# A minibinder for benzene 1,2-dioxygenase, mutation by mutation

The binder covers a surface of bacterial benzene 1,2-dioxygenase made up of several loops, a stretch of strand and one side of a helix. It is a helical minibinder of 67 residues.

Target sequence: MTIALETQVRVQNFIYAELRYLDDRDWDNWLSLFDEGVEFWVPAWDSEYETTTDPQSEMSLIFYSSRSGLEDRVFRIRTGLSAASTPLPRTCHIVSNIQITEASEGYGVTANWVSYAFRNGETTTFYGSYNYRILEDGSGFRIGAKKIIVMNDLIPTVLDIYNI

Starting binder: MSEKKKEELRSMHELLKKLFKELIAEGHDAEIVNEAQHLAREASPENGDYSEEAIISWVKKNFKALQ

Structure prediction before any mutation:
């Protein structure tokens, strides 16, 4: 099913804004993009070819069933409780290959991403795929779900919200 | 990254997968267990200790703090 060009641009710009807020360290605006009931999920790899599939029975690298988990992570970053985030890395997110489909309450979005994070003289690169459920209502778009596949074989450092 | 460090990271992740399943089987909440493990991973580079005992200790400490 073909998505109207105007809708494609609006959804793409919404995704770009989310990643810009991360890179700008604009935590309040970043958090505001998420629905209160968001499912935020970074599954772990179970094997060479399969990620974990059920966050209730299998480990995830990150899993929150509501926005409160993201709020807690932002709190830890802001207050220095996350030692791994002090100093906060300089980050750059690139997203491409955006595909948008209609869904009952908005849009499904898939994309590929890469992030670069510079901290303490070292650059760390992560990459993979995103799967969003974007909700739309009279107030605009919100993220109802974000699933992030990290394609890296190893996580050499702490993986936090600004890396993905 | 050195091959020793890669082995340590792989071992840590396999231990955490196993520990997660054990704690779920005991009836603990998956989201709380997962967050406790995330916090343990966050702390491990600071201590430089990837031993099984240290990892388990960090997970249990964080699990209690989250309750």
């Amino acid at each position: 099913m073909t998505i109207a060009l105007e809708t494609q641009v609006r959804v793409q710009n919404f995704i770009y804004a989310e990643l810009r807020y991360l890179d700008d360290r604009d935590w309040d605006n970043w958090l505001s993009l998420f629905d209160e009931g968001v499912e935020f999920w970074v599954p772990a790899w179970d094997s060479e070819y399969e990620t974990t599939t059920d966050p209730q029975s299998e480990m995830s690298l990150i899993f929150y069933s509501s926005r409160s988990g993201l709020e807690d992570r932002v709190f830890r970053i802001r207050t220095g409780l996350s030692a791994a985030s002090t100093p906060l890395p300089r980050t750059c997110h690139i997203v491409s290959n955006i595909q948008i489909t209609e869904a009952s309450e908005g849009y499904g979005v898939t994309a590929n991403w890469v992030s670069y994070a510079f901290r303490n003289g070292e650059t760390t690169t992560f990459y993979g795929s995103y799967n969003y459920r974007i909700l739309e209502d009279g107030s605009g778009f919100r993220i109802g779900a974000k699933k992030i596949i990290v394609m890296n074989d190893l996580i050499p450092t702490v993986l936090d919200i600004y890396n993905i | 990254m050195s091959e020793k460090k890669k082995e340590e990271l792989r071992s840590m992740h396999e231990l955490l997968k196993k520990l997660f399943k054990e704690l779920i089987a005991e009836g603990h909440d998956a989201e709380i267990v997962n967050e406790a493990q995330h916090l343990a991973r966050e702390a491990s580079p600071e201590n430089g200790d990837y031993s099984e005992e240290a990892i388990i200790s960090w997970v249990k400490k964080n699990f209690k703090a989250l309750q």

All structures and binding effects here are computed, and none is an experimental measurement. Each design mutates the baseline, the best binder so far, and its mutations are carried forward only if it ranks higher.

## The second helix and its target neighbours

Q: What does R41W do in the binder's second helix?

A: It leaves predicted binding about the same. Arg41 hydrogen-bonds to the backbone of target Leu61, whereas Trp41 rests against target Val158. The new nonpolar contact may offset the lost bond.

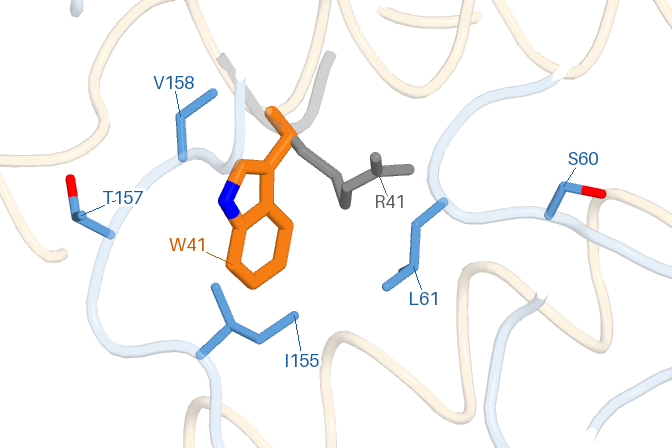
R41W, with the old side chain in gray, the new one in orange, and target residues including Leu61 and Val158 in blue. Throughout, dashed lines are the polar contacts of just the one model drawn; only those that persist from model to model count as bonds in the text.

Q: How does L39E, in the same helix, compare?

A: It ranks about level with the baseline. Leu39 lies against target Arg76, and Glu39 forms a salt bridge with it. Arginine's long stem and charged tip can suit either partner.

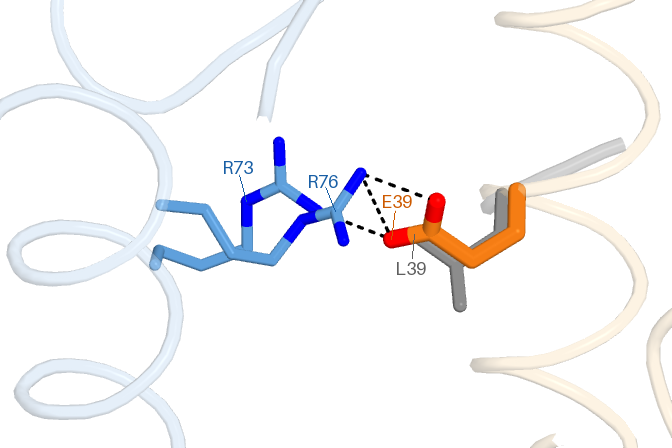
L39E beside target Arg73 and Arg76.

## The first helix and the target's loops

Q: What follows from K6G in the first helix?

A: The prediction hardly moves. Glycine gives up most of Lys6's contact with target Leu154, while binder Arg41 gains a hydrogen bond to the backbone of target Ile155.

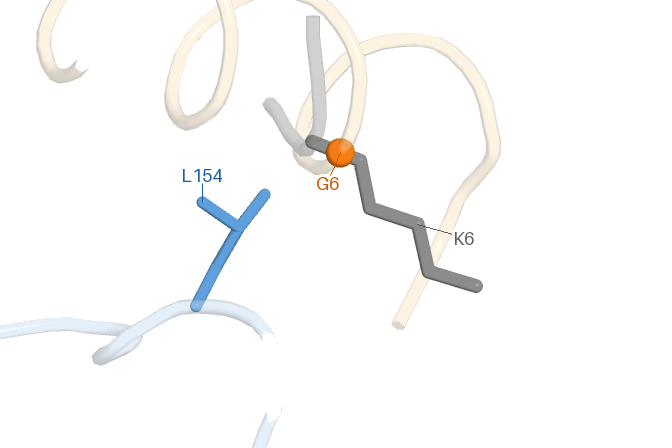
K6G beside target Leu154.

Q: How does F20K fare, further along that helix?

A: It is predicted to weaken binding greatly. The Phe20 ring lies across Ser57, Glu58 and Met59 of a target loop. Lys20 keeps only Met59 of these and hydrogen-bonds to the target's Ser60 backbone. Among other shifts, binder Leu16 leaves Met59. A flexible, charged chain seems a poor substitute for a broad ring.

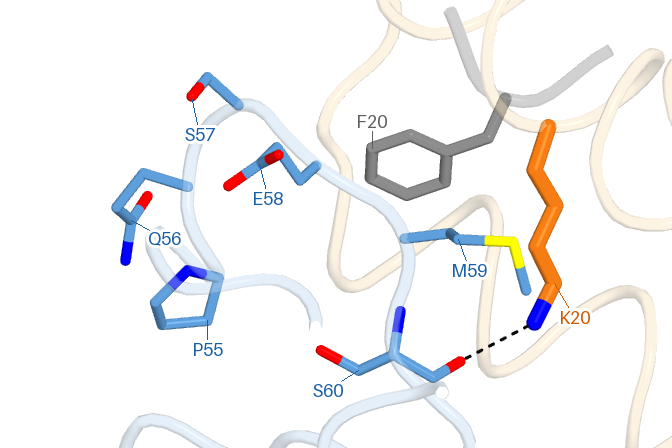
F20K with the target segment from Pro55 to Ser60.

Q: What about R10V, also in the first helix?

A: Little change is expected. Valine loses Arg10's salt bridge to target Asp153 and only grazes target Leu154, suggesting that neither contact is essential.

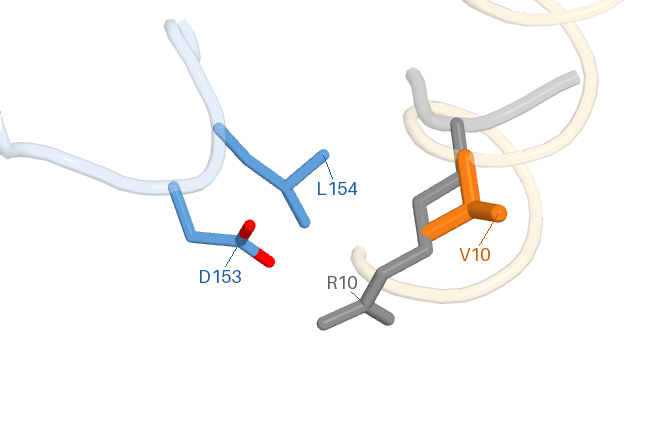
R10V beside target Asp153 and Leu154.

## The target's strand and its surroundings

Q: What happens when N34T and E46M enter the second helix together?

A: The design comes out ahead in the prediction and becomes the baseline. Asn34 hydrogen-bonds to the backbone of target Ser60. Thr34 loses that bond but stays against Ser60 and reaches Ile62 on the target's strand, a plausible partner for its methyl group. Neither Glu46 nor Met46 has a steady target contact here. Since the mutations arrive together, neither can take sole credit.

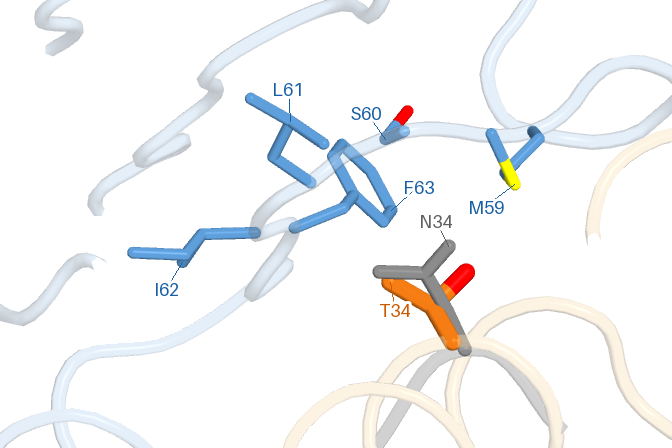
N34T with target residues including Ser60 and Ile62.

Q: Where does K17N, in the first helix, rank?

A: Far lower than the baseline. Lys17 now forms a salt bridge with target Asp46, hydrogen-bonds to its backbone and touches target Met59. Asn17 retains only Met59, probably lacking the reach and charge to engage Asp46.

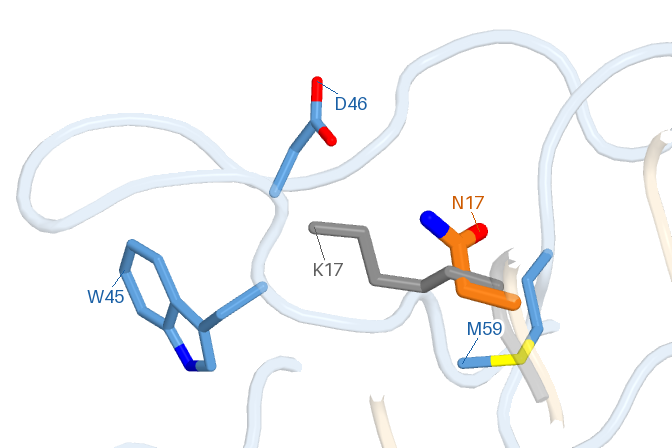
K17N beside target Trp45, Asp46 and Met59.

Q: What is the effect of F20I?

A: It is expected to hurt binding. Isoleucine keeps target Met59 but loses Ser57 and Glu58, even as binder Ile24 picks up Ser57 and binder Gln37 bonds to the target's Ser60 backbone. Hydrophobicity alone apparently cannot replace the flat ring.

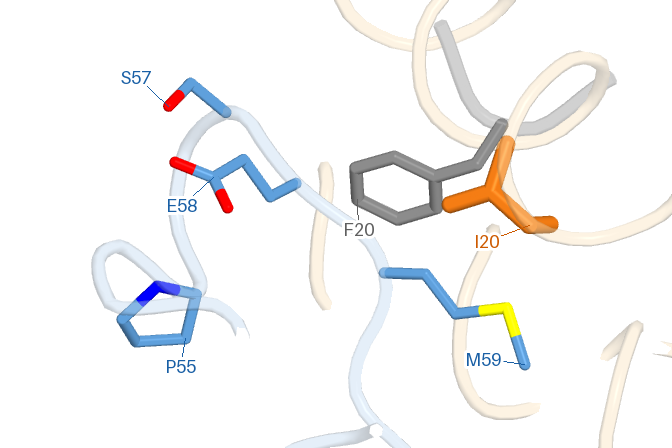
F20I beside target Ser57, Glu58 and Met59.

Q: How do K17M in the first helix and H38Y in the second fare together?

A: The pair underperforms in silico. Met17 touches target Met59 and Leu61 but loses lysine's bonds to Asp46. Tyr38 trades histidine's hydrogen bond to target Arg73 for contact with Arg76 and Val158. The binder also shifts: its Met1, Lys6 and Arg10 lose contacts with the loop around target Leu154, while its His13 gains some. This design alone cannot apportion the loss.

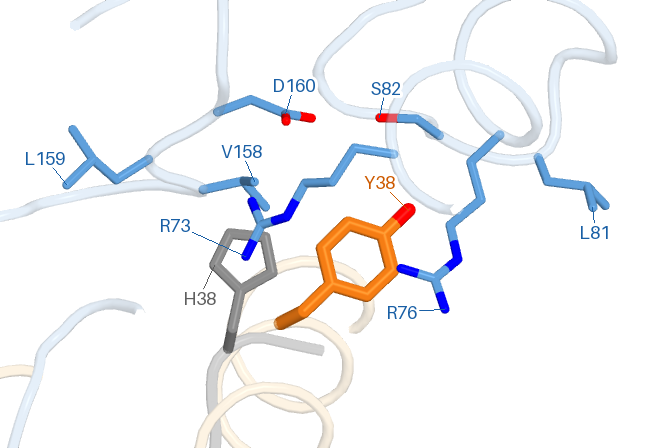
H38Y with target residues including Arg73, Arg76 and Val158.

Q: What comes of combining F20H and L23V in the first helix?

A: This design falls behind in the prediction. His20 covers the same residues as Phe20 and adds hydrogen bonds to the backbones of target Pro55, Gln56 and Glu58. Binder position 23 has no lasting target contact either way. Other contacts rearrange, and binder Arg10 loses target Asp153 and Leu154. Burying a polar ring may cost more than its bonds repay, or valine may destabilize the helix.

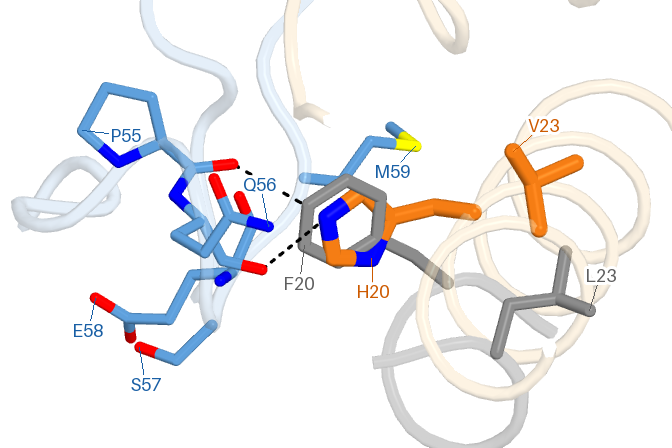
F20H and L23V with the target loop from Pro55 to Met59.

Q: What does H38Y do alone?

A: It ranks about even with the baseline. Tyr38 still touches target Arg73, reaches Val158, and hydrogen-bonds to Arg76 and Asp160 instead of Arg73. This tolerance points to K17M as the likelier cause of the earlier pair's decline.

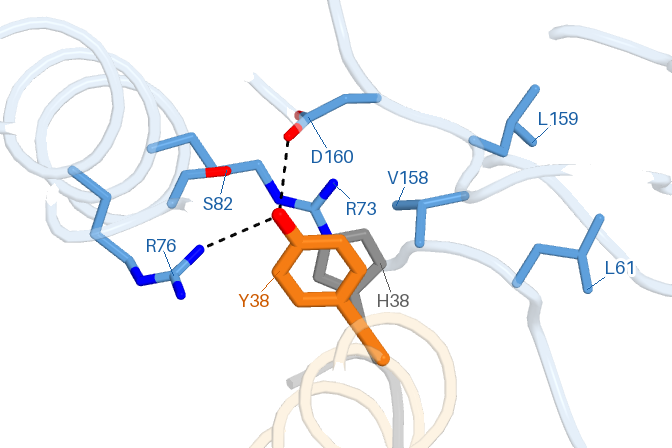
H38Y among target Arg73, Arg76, Val158 and Asp160.

Q: How does the charge reversal E31K, in the second helix, turn out?

A: It is predicted to weaken binding sharply. Glu31 lies along target Phe63, Tyr64 and Ser65, hydrogen-bonding to the serine's backbone and side chain. Lys31 keeps Phe63 and the side-chain bond but loses Tyr64 and the backbone bond. A likely reason is that glutamate can accept a bond from a backbone NH, which lysine's side chain cannot.

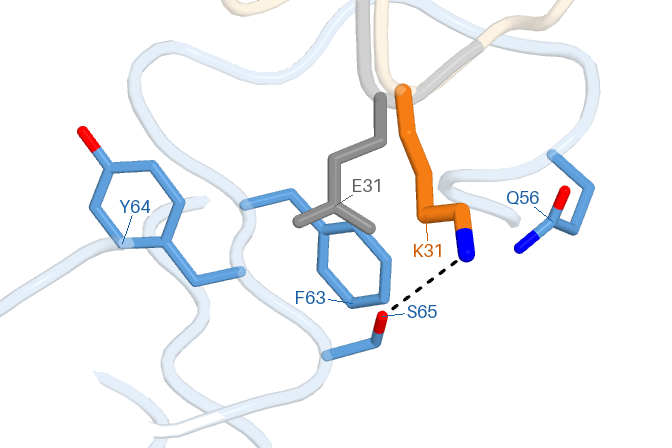
E31K beside target Phe63, Tyr64 and Ser65.

Q: And A30L, one position earlier?

A: It ranks much lower. Ala30 touches target Gln56, and Leu30 adds target Pro55 and Phe63. Further along, binder Met46 gains target Ala84 and binder Glu42 eases away from target Ser82. These contacts do not explain the drop, though leucine may crowd a tight spot.

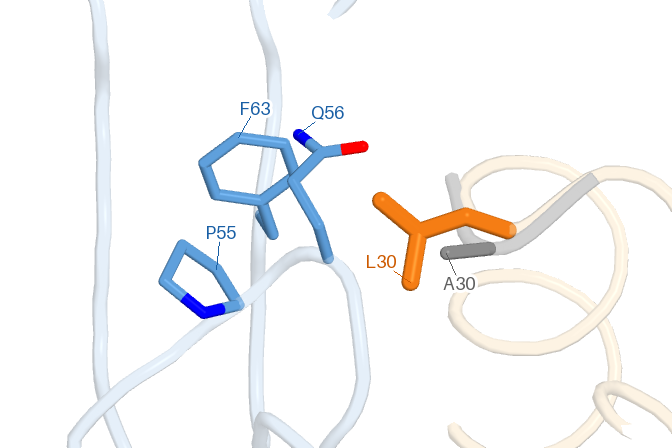
A30L beside target Pro55, Gln56 and Phe63.

## The edges of the interface and the helix behind it

Q: What does K5R do near the start of the first helix?

A: Predicted binding is essentially unchanged. Lys5 has no stable contact with the target, and Arg5 keeps the charge while just brushing target Pro156.

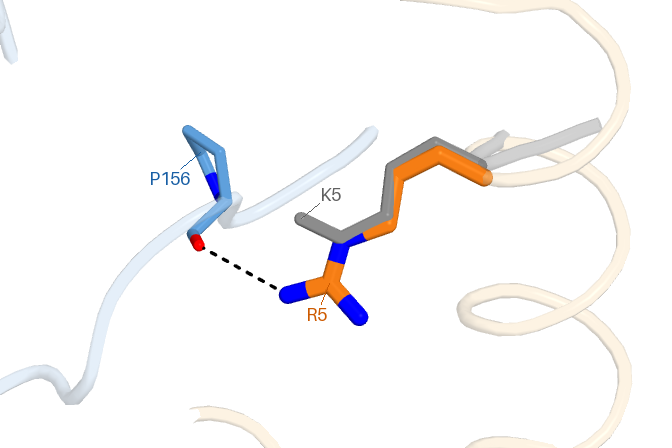
K5R beside target Pro156.

Q: How does F63L, in the binder's third helix, compare?

A: It outperforms the baseline in silico and is carried forward. Neither side chain steadily touches the target. Elsewhere, binder Thr34 gains the target's own Phe63 and binder Arg41 settles against target Leu61, while binder Glu42 sits less closely against target Ser82. The effect is presumably indirect, perhaps through how the binder's helices fit together.

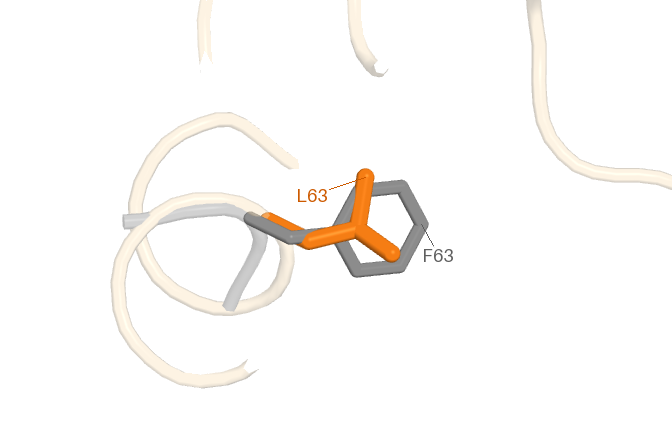
F63L in the binder, with no target residue near enough to draw.

Q: What results from Q37F in the second helix?

A: The ranking is much the same. Gln37 only skims target Met59, and Phe37 meets it more fully, but binder Arg41 loses its contact with target Leu61. These changes may cancel.

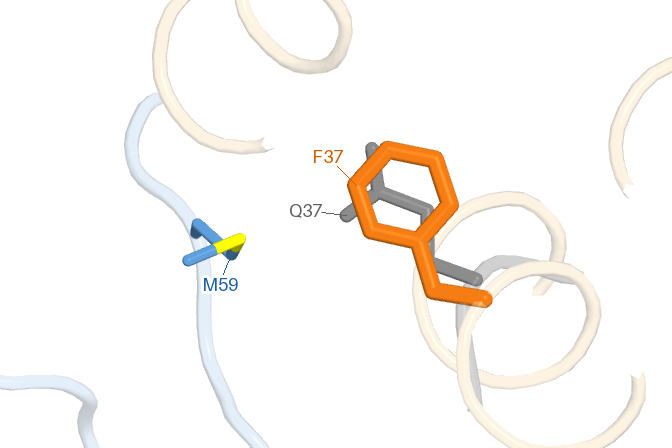
Q37F beside target Met59.

Q: How does E42I fare, later in that helix?

A: It is expected neither to help nor to hurt much. Ile42 keeps target Ala84 but gives up glutamate's salt bridge to target Arg76 and hydrogen bond to Ser82. Competition from water may limit the worth of those bonds.

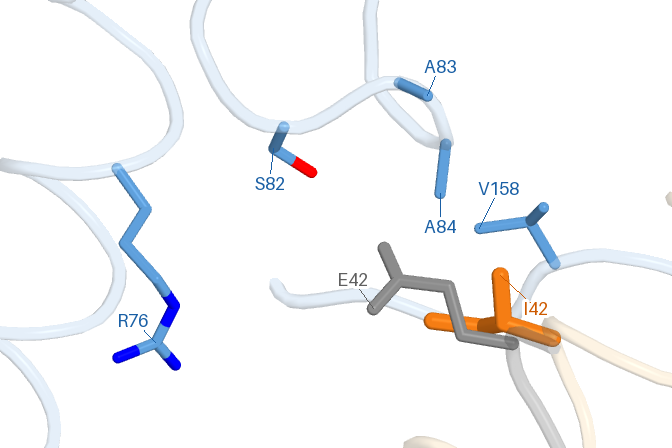
E42I with target Arg76, Ser82 and Ala84.

Q: What does P45Y do near the end of the second helix?

A: It is predicted to strengthen binding and joins the baseline. Pro45 scarcely reaches target Val158, whereas Tyr45 lies against both Thr157 and Val158. The larger ring probably covers this loop better, and removing proline may also ease the helix.

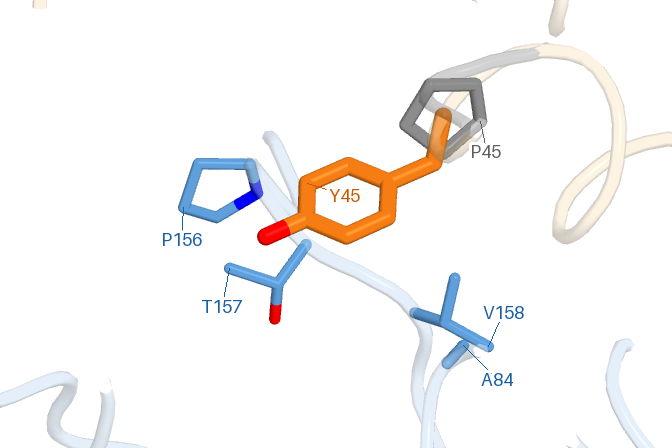
P45Y with target residues including Thr157 and Val158.

## The whole interface

The best design carries N34T, E46M, F63L and P45Y, and ranks far higher than the start, with a confidently predicted interface. Its Met46 now rests against target Ala83 and Ala84.

Final binder: MSEKKKEELRSMHELLKKLFKELIAEGHDAEIVTEAQHLAREASYMNGDYSEEAIISWVKKNLKALQ

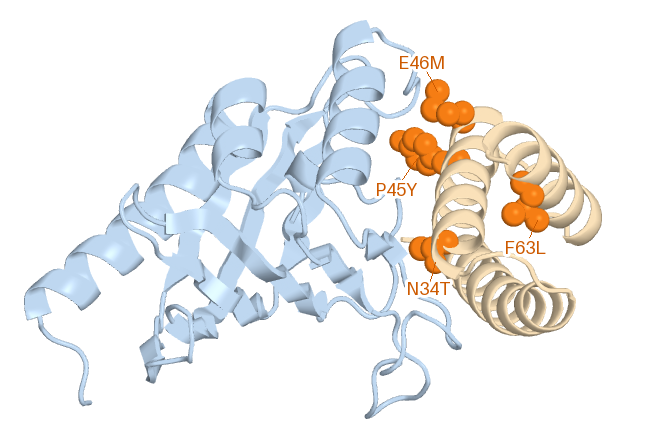
The final complex, with the target in pale blue, the binder in pale orange, and side chains that differ from the start as orange spheres.

The predictions favor a binder anchored by a nonpolar aromatic ring at position 20 over target Ser57 to Met59, a long positive side chain at 17 for target Asp46, glutamate at 31 for target Ser65, and a small residue at 30. They also favor tyrosine at 45 against target Thr157 and Val158, leucine at 63 behind the interface, and threonine at 34 with methionine at 46, tested only as a pair. Binder positions 5, 6, 10, 37, 38, 39, 41 and 42 tolerate the single mutations tried. The changes to avoid are removing the ring at 20, neutralizing 17, reversing the charge at 31 and adding bulk at 30.